Side-chain variants of a minibinder against a bacterial SET domain-containing protein

The starting design was an 83-residue minibinder that rested its first and third helices against a bacterial SET domain-containing protein. All structures and binding effects described here were predicted by computation, and none was measured in the laboratory.

Target sequence: MFLIPTQLKPSAIHGTGVFAVDPIPAGTVLWEFTEGVDWRIEADDLAAFPEPYQSRLRAWTYLDVDGRYVLCGDTAKFMNHSDHPNCDEPDGQTVANRDIAAGEELTCDYRTFDVESQERGEAFDPASA

Starting binder sequence: QPEDEKPLTIDSYDRVEYEIHLLILTATDDDKKANAAVAQAEDKLDKLFERIKRSDNPKFFSLAAKFVKKHFEIVREQVKARQ

Predicted starting complex, target first:
């Protein structure tokens, strides 16, 4: 879940985006996978859902390196992709890679953590779903 | 409200979840509005669980809503701790 205040606003990139409320210094851990809030879904369990629920889950999840689908249980699932992101996604976290101003949109490169985006070589955009 | 009494669908679930997220963000960010936002989010969650019984897939919506509820409970305790 987010460890700092955020806002949801219309994005100039795509759909709804996640925005900084306060300035965020470079190196701040601003999101971390939180057991019980964020959902790890085994691939067989996701595949067992009938449509349209299975497609809904695929649209809002990313595929981790262990072959599990991760759903952010908070607003982190609205974070947009950028080829020039202000956040990095190390090992179940989101970390500011530079100083981020108050009111700036938070972005990540989906290809750095989502196996489906890595395999395609292009960003998967869950906001379009 | 008439919307609260309608059967739950994916579209209406997503709309209610989004509204709950906005209230949780208000509770986190605005000390003046935090108690009212917590009360409103709790009411929406209670009504959501009643609507799940009338949904196309109660199993799916119960699982999804459980994670939203856990997020709410953490924020409610954070708001209480800063009173």
């Amino acid at each position: 879940m987010f460890l700092i205040p955020t806002q949801l606003k219309p994005s100039a990139i795509h759909g709804t985006g996640v925005f900084a409320v306060d300035p965020i210094p470079a190196g701040t851990v601003l999101w971390e996978f939180t057991e019980g809030v964020d959902w790890r879904i085994e691939a067989d369990d996701l595949a067992a859902f009938p449509e349209p629920y299975q497609s809904r889950l695929r649209a809002w999840t990313y595929l981790d390196v262990d072959g599990r689908y991760v759903l952010c249980g908070d607003t982190a699932k609205f974070m947009n992709h950028s080829d020039h992101p202000n956040c990095d996604e190390p090992d179940g976290q989101t970390v500011a890679n530079r100083d981020i101003a108050a009111g700036e949109e938070l972005t990540c490169d989906y290809r750095t953590f989502d196996v489906e985006s890595q395999e395609r070589g292009e960003a998967f955009d869950p906001a379009s779903a | 409200q008439p919307e609260d009494e309608k059967p739950l669908t994916i579209d209406s679930y997503d709309r209610v979840e989004y509204e709950i997220h906005l209230l949780i963000l208000t509770a986190t960010d605005d000390d003046k509005k935090a108690n009212a936002a917590v009360a409103q989010a709790e009411d929406k969650l209670d009504k959501l669980f009643e609507r799940i019984k009338r949904s196309d897939n109660p199993k799916f919506f119960s699982l999804a809503a459980k994670f939203v509820k856990k997020h709410f409970e953490i924020v409610r305790e954070q708001v209480k701790a800063r009173q």

Along binder helix 1, Ile10 lay against target Pro52, Tyr53 and Arg56, while Asp14 and Glu17 formed salt bridges with target Arg56 and Lys77, respectively. Binder Tyr18, His21, Leu22 and Leu25 covered a patch made by target Gln7, Leu8, Asp74, Thr75 and Phe78. Binder loop residue Asn57 met target Tyr53, as did Phe60 and Phe61 of helix 3, which then ran past target Trp39, Val37 and Gly36 to Met1. This design was the first lead, and all mutations were made in the binder.

1. The first mutant combined Asp56Leu with Phe67Met and underperformed the starting design in silico by a wide margin. Binder Asp56 had only grazed target Tyr53, whereas Phe67 had lain along the target stretch from Gly36 to Trp39. The mutant could not be placed reliably on the target, so there were no new contacts to interpret, and neither mutation could be blamed individually.

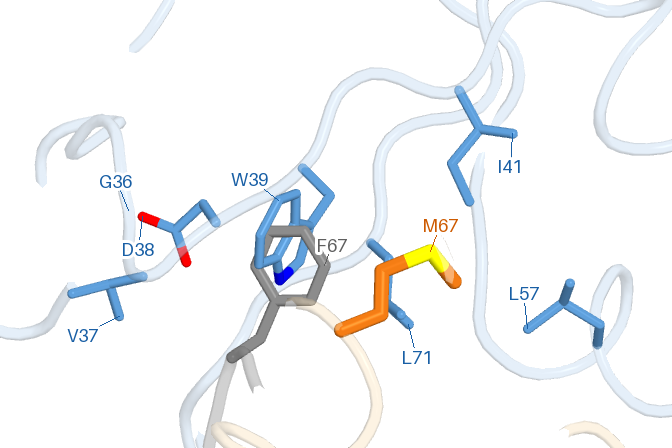
Phe67Met, with the old side chain in gray, the new one in orange and target residues, including Gly36 to Trp39, in blue. The close-ups each come from a single predicted structure, whose polar contacts are dashed; the text follows the consensus of the predictions, so the two can differ.

2. Asp29Asn and Phe60Arg together had a strongly negative predicted effect. Binder Asp29 had made marginal contact with target Pro5, Gln7 and Val21, while Phe60 had nestled among target Phe49, Tyr53 and Leu57. No dependable arrangement emerged for the mutant. Placing a charge in that hydrophobic patch was a plausible cause, although this pair alone could not establish it.

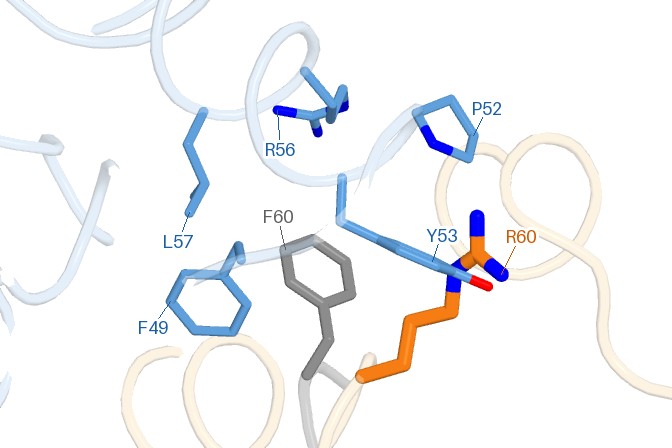
Phe60Arg, with the mutant laid onto the earlier design's pose, near target Phe49, Tyr53 and Leu57.

3. With Asn57Gln and Lys70Gly, the binder was predicted to bind more weakly than the current lead. Gln57 preserved the loop's contact with target Tyr53, and binder Asp56 gained a hydrogen bond to that tyrosine. Gly70, however, hardly reached target Gly36 and Val37, against which the lysine had rested. The lost packing seemed the likelier cause, but neither mutation was tested alone.

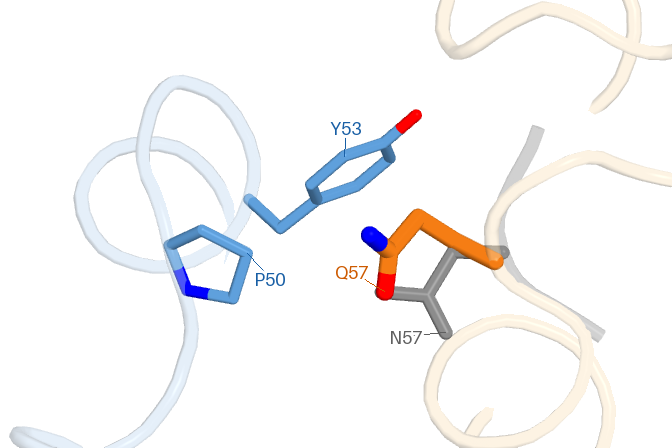
Asn57Gln beside target Pro50 and Tyr53.

4. Lys70Asp made binding far less likely, by the model. Lysine had offered a long, partly nonpolar side chain to target Gly36 and Val37, and with aspartate no trustworthy complex was obtained. A short carboxylate would be expected to pack poorly there, and may also have been unwelcome beside a target loop carrying Asp38.

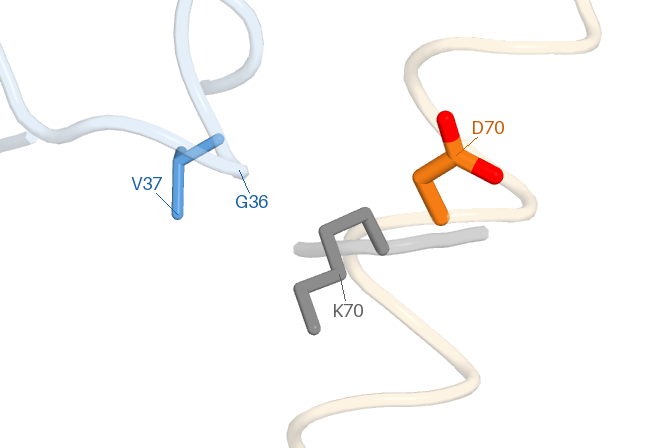
Lys70Asp beside target Gly36 and Val37.

5. The predicted effect of Asp14Ile was negative, and the starting design remained the current lead. The aspartate's salt bridge with target Arg56 gave way to nonpolar contact between isoleucine and target Trp60, and binder Leu25 lost its contact with target Gln7. The added hydrophobic packing apparently did not repay the loss of the charge pair.

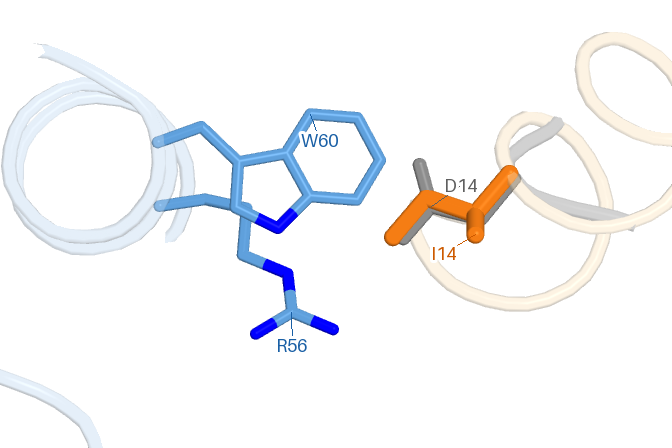
Asp14Ile with target Arg56 and Trp60.

6. Asp29Asn on its own outperformed the starting design in silico and became the current lead. Where aspartate had merely brushed target Pro5, Gln7 and Val21, asparagine formed a hydrogen bond to the backbone of target Thr6. An amide can donate a hydrogen bond and a carboxylate cannot, which probably explained the gain. The result also pointed to Phe60Arg as the damaging mutation in mutant 2.

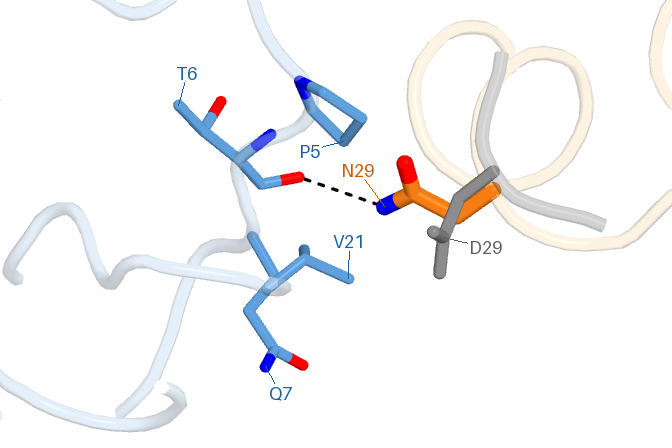
Asp29Asn with target Pro5, Thr6, Gln7 and Val21.

7. The Leu25Thr mutant was predicted to bind much more weakly than the current lead and was set aside. Leucine had leaned on target Gln7 and Leu8, but the shorter threonine only skimmed target Thr6 and Leu8. Binder His21 also lost a hydrogen bond to target Lys77. In this background, the leucine may have helped to hold that part of helix 1 in place.

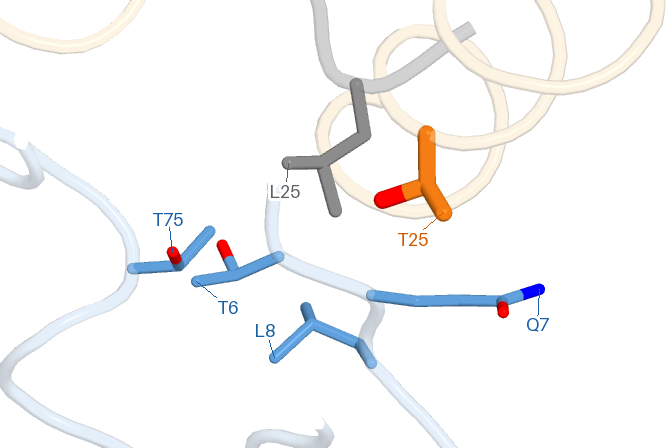
Leu25Thr with target Thr6, Gln7, Leu8 and Thr75.

8. Ile10Val left predicted binding essentially unchanged and was not retained. Valine met target Pro52, Tyr53 and Arg56 just as isoleucine had. Both side chains are branched and hydrophobic, and the extra carbon of isoleucine appeared to contribute little on this surface.

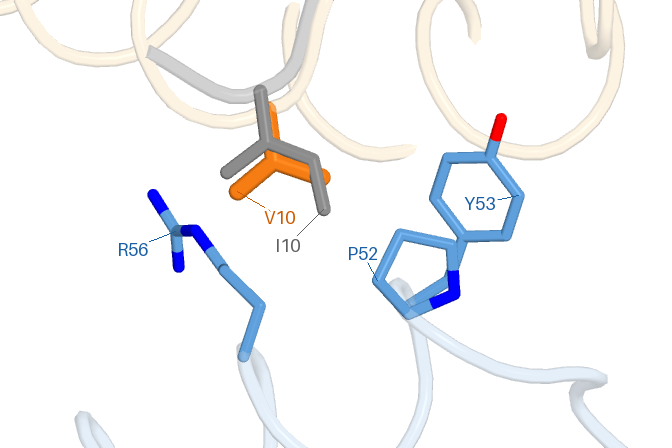
Ile10Val with target Pro52, Tyr53 and Arg56.

9. A mutant carrying Phe60Tyr and Ala64Arg was predicted to bind more tightly, and both mutations joined Asn29 in the current lead. Tyr60 kept an aromatic ring among target Phe49, Tyr53 and Leu57. Arg64 reached target Leu57 from a position where alanine had made no consistent contact. On helix 1, binder Asp11 gained a salt bridge with target Arg56, and binder Asp14 a hydrogen bond to target Trp60. The benefit may have come from better seating of both helices, but it could not be assigned to either mutation.

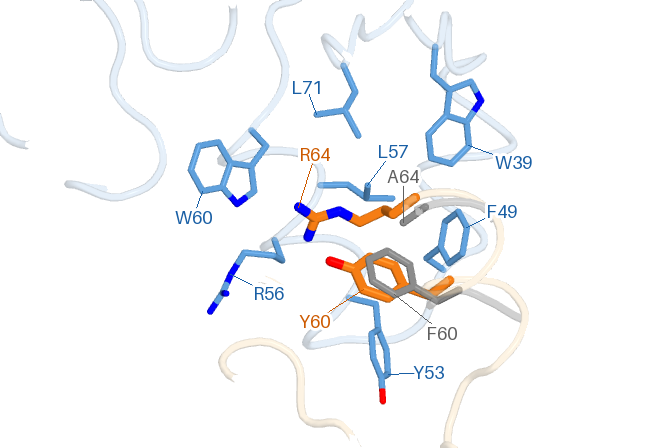
Phe60Tyr and Ala64Arg among target residues including Phe49, Tyr53, Arg56, Leu57 and Trp60.

10. Leu25Thr, now made in the presence of Tyr60 and Arg64, performed about as well as the current lead in silico and was not kept. Leucine's packing against target Gln7, Leu8 and Thr75 dwindled to glancing contact with target Thr6, Gln7 and Thr75. This local loss resembled that in mutant 7 and did not explain the different outcome. Possibly the contacts since gained elsewhere made the leucine dispensable.

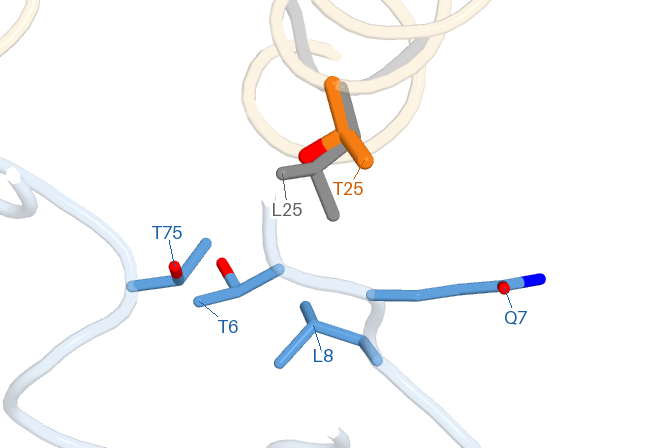
Leu25Thr near target Thr6, Gln7, Leu8 and Thr75.

11. Tyr60Asp severely underperformed the current lead in silico. The ring that had sat against target Phe49, Tyr53 and Leu57 was gone, and the binder had no convincing placement. Taken with mutant 2, this suggested that the patch accepted an aromatic side chain but tolerated neither sign of charge, presumably because burying a charged group strips it of water.

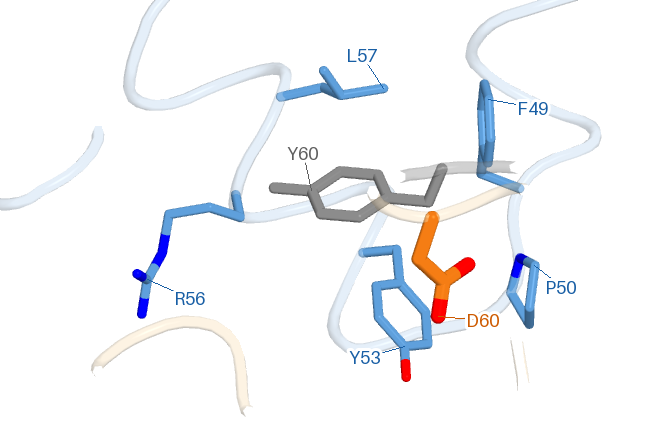
Tyr60Asp, with the mutant laid onto the earlier design's pose, near target Phe49, Tyr53 and Leu57.

12. Phe67Tyr with His71Phe gave a mutant that was much less likely to bind, by the model. Binder Phe67 had covered target Gly36 to Trp39, and His71 had touched target Met1, Val37 and Asp74. In the mutant the binder shifted, and neither new ring held a stable contact. Added bulk, or the loss of a polar ring beside target Asp74, could have been responsible, but the two mutations were not separated.

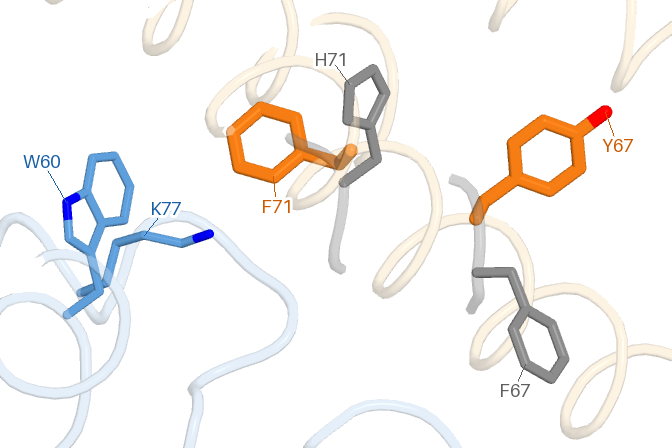
Phe67Tyr and His71Phe, with the old binder laid onto the new pose and target Trp60 and Lys77 drawn.

13. The predicted effect of Leu25Gln was neutral, so the current lead kept its leucine. Glutamine stayed against target Gln7 and exchanged the packing with target Leu8 and Thr75 for a hydrogen bond to the Leu8 backbone. That bond may have offset the lost packing, although mutant 10 had already suggested that this position was permissive in this background.

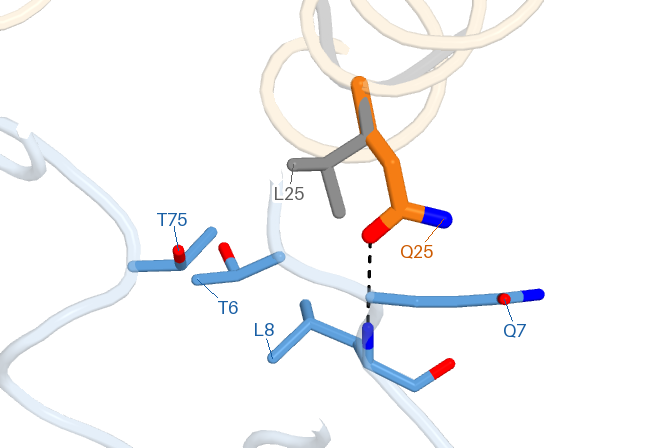
Leu25Gln with target Thr6, Gln7, Leu8 and Thr75.

14. Asp11Asn was predicted to bind about as tightly as the current lead and was not carried forward. The salt bridge with target Arg56 became a hydrogen bond to the same residue. A neutral polar partner seemed sufficient here, perhaps because binder Asp14 still offered the arginine a negative charge.

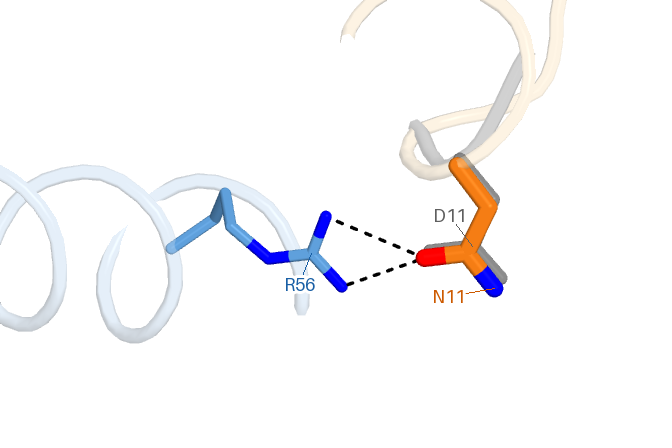
Asp11Asn beside target Arg56.

15. Tyr18Thr and Phe61Tyr together made no appreciable difference in silico, and neither was adopted. Binder Tyr18 had lain against target Leu8 and Phe78, whereas threonine only grazed the latter. Tyr61 maintained the contact with target Tyr53, to which binder Asp56 gained a hydrogen bond. Either the ring at position 18 mattered little, or a loss there was balanced by a gain near the tyrosine.

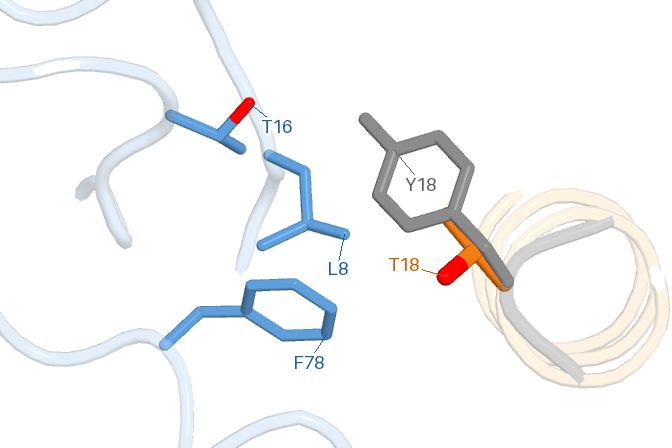
Tyr18Thr with target Leu8, Thr16 and Phe78.

16. Phe67Gly had a positive predicted effect, and this mutant became the current lead. The ring's packing along target Gly36 to Trp39 was replaced by faint contact with target Gly36, Val37, Trp39 and Gly73. Binder Leu63 moved from target Trp39 to Ile41 and Phe49, and binder Asp14 settled against target Trp60. Meanwhile, binder Arg64 and His71 lost touch with target Leu57 and Val37, respectively. Glycine is usually costly in a helix, so removing the bulky ring may have helped indirectly, by letting neighbouring side chains fit better.

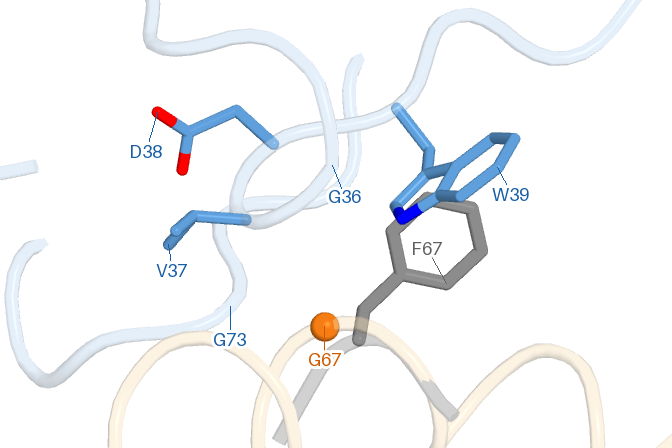
Phe67Gly with target Gly36, Val37, Asp38, Trp39 and Gly73.

Mutant 16 was the best design of the series. It carried Asp29Asn, Phe60Tyr, Ala64Arg and Phe67Gly, and it far outperformed the starting design in silico. In its confidently predicted interface, binder Arg64 lay against target Trp60, and binder Lys59 and Lys66 met target Phe49 and Trp39, respectively.

Final binder sequence: QPEDEKPLTIDSYDRVEYEIHLLILTATNDDKKANAAVAQAEDKLDKLFERIKRSDNPKYFSLRAKGVKKHFEIVREQVKARQ

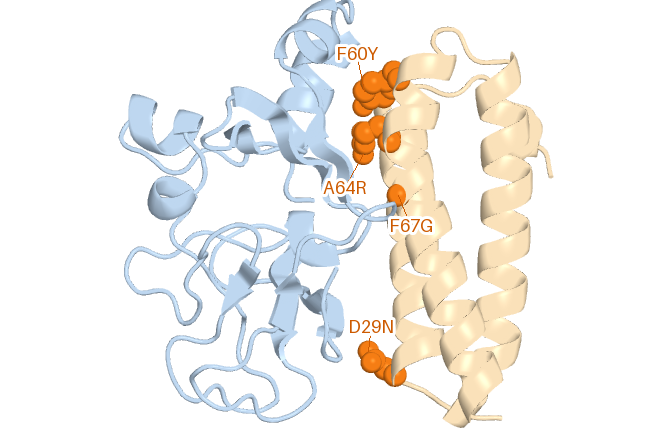
The whole final complex, with the target in pale blue, the binder in pale orange and the side chains that differ from the start as orange spheres.

Overall, the predictions favored an interface centred on target Phe49 and the helix bearing Tyr53, Arg56, Leu57 and Trp60. This surface suited an aromatic ring at binder position 60, a branched hydrophobic residue at 10 and aspartate at 14, with either aspartate or asparagine at 11. Arginine at 64 was favored in combination with tyrosine at 60. Further along helix 1, the predictions preferred a neutral amide at 29 that could bond to the target backbone. Leucine was the safest choice at 25, although polar replacements were tolerated once binder Tyr60 and Arg64 were present.

Facing target Gly36 to Trp39, the predictions favored glycine over phenylalanine at binder position 67, with lysine retained at 70. They argued against a charge at 60, aspartate at 70, trading the salt bridge at 14 for hydrophobic contact, and enlarging the rings at 67 and 71 together.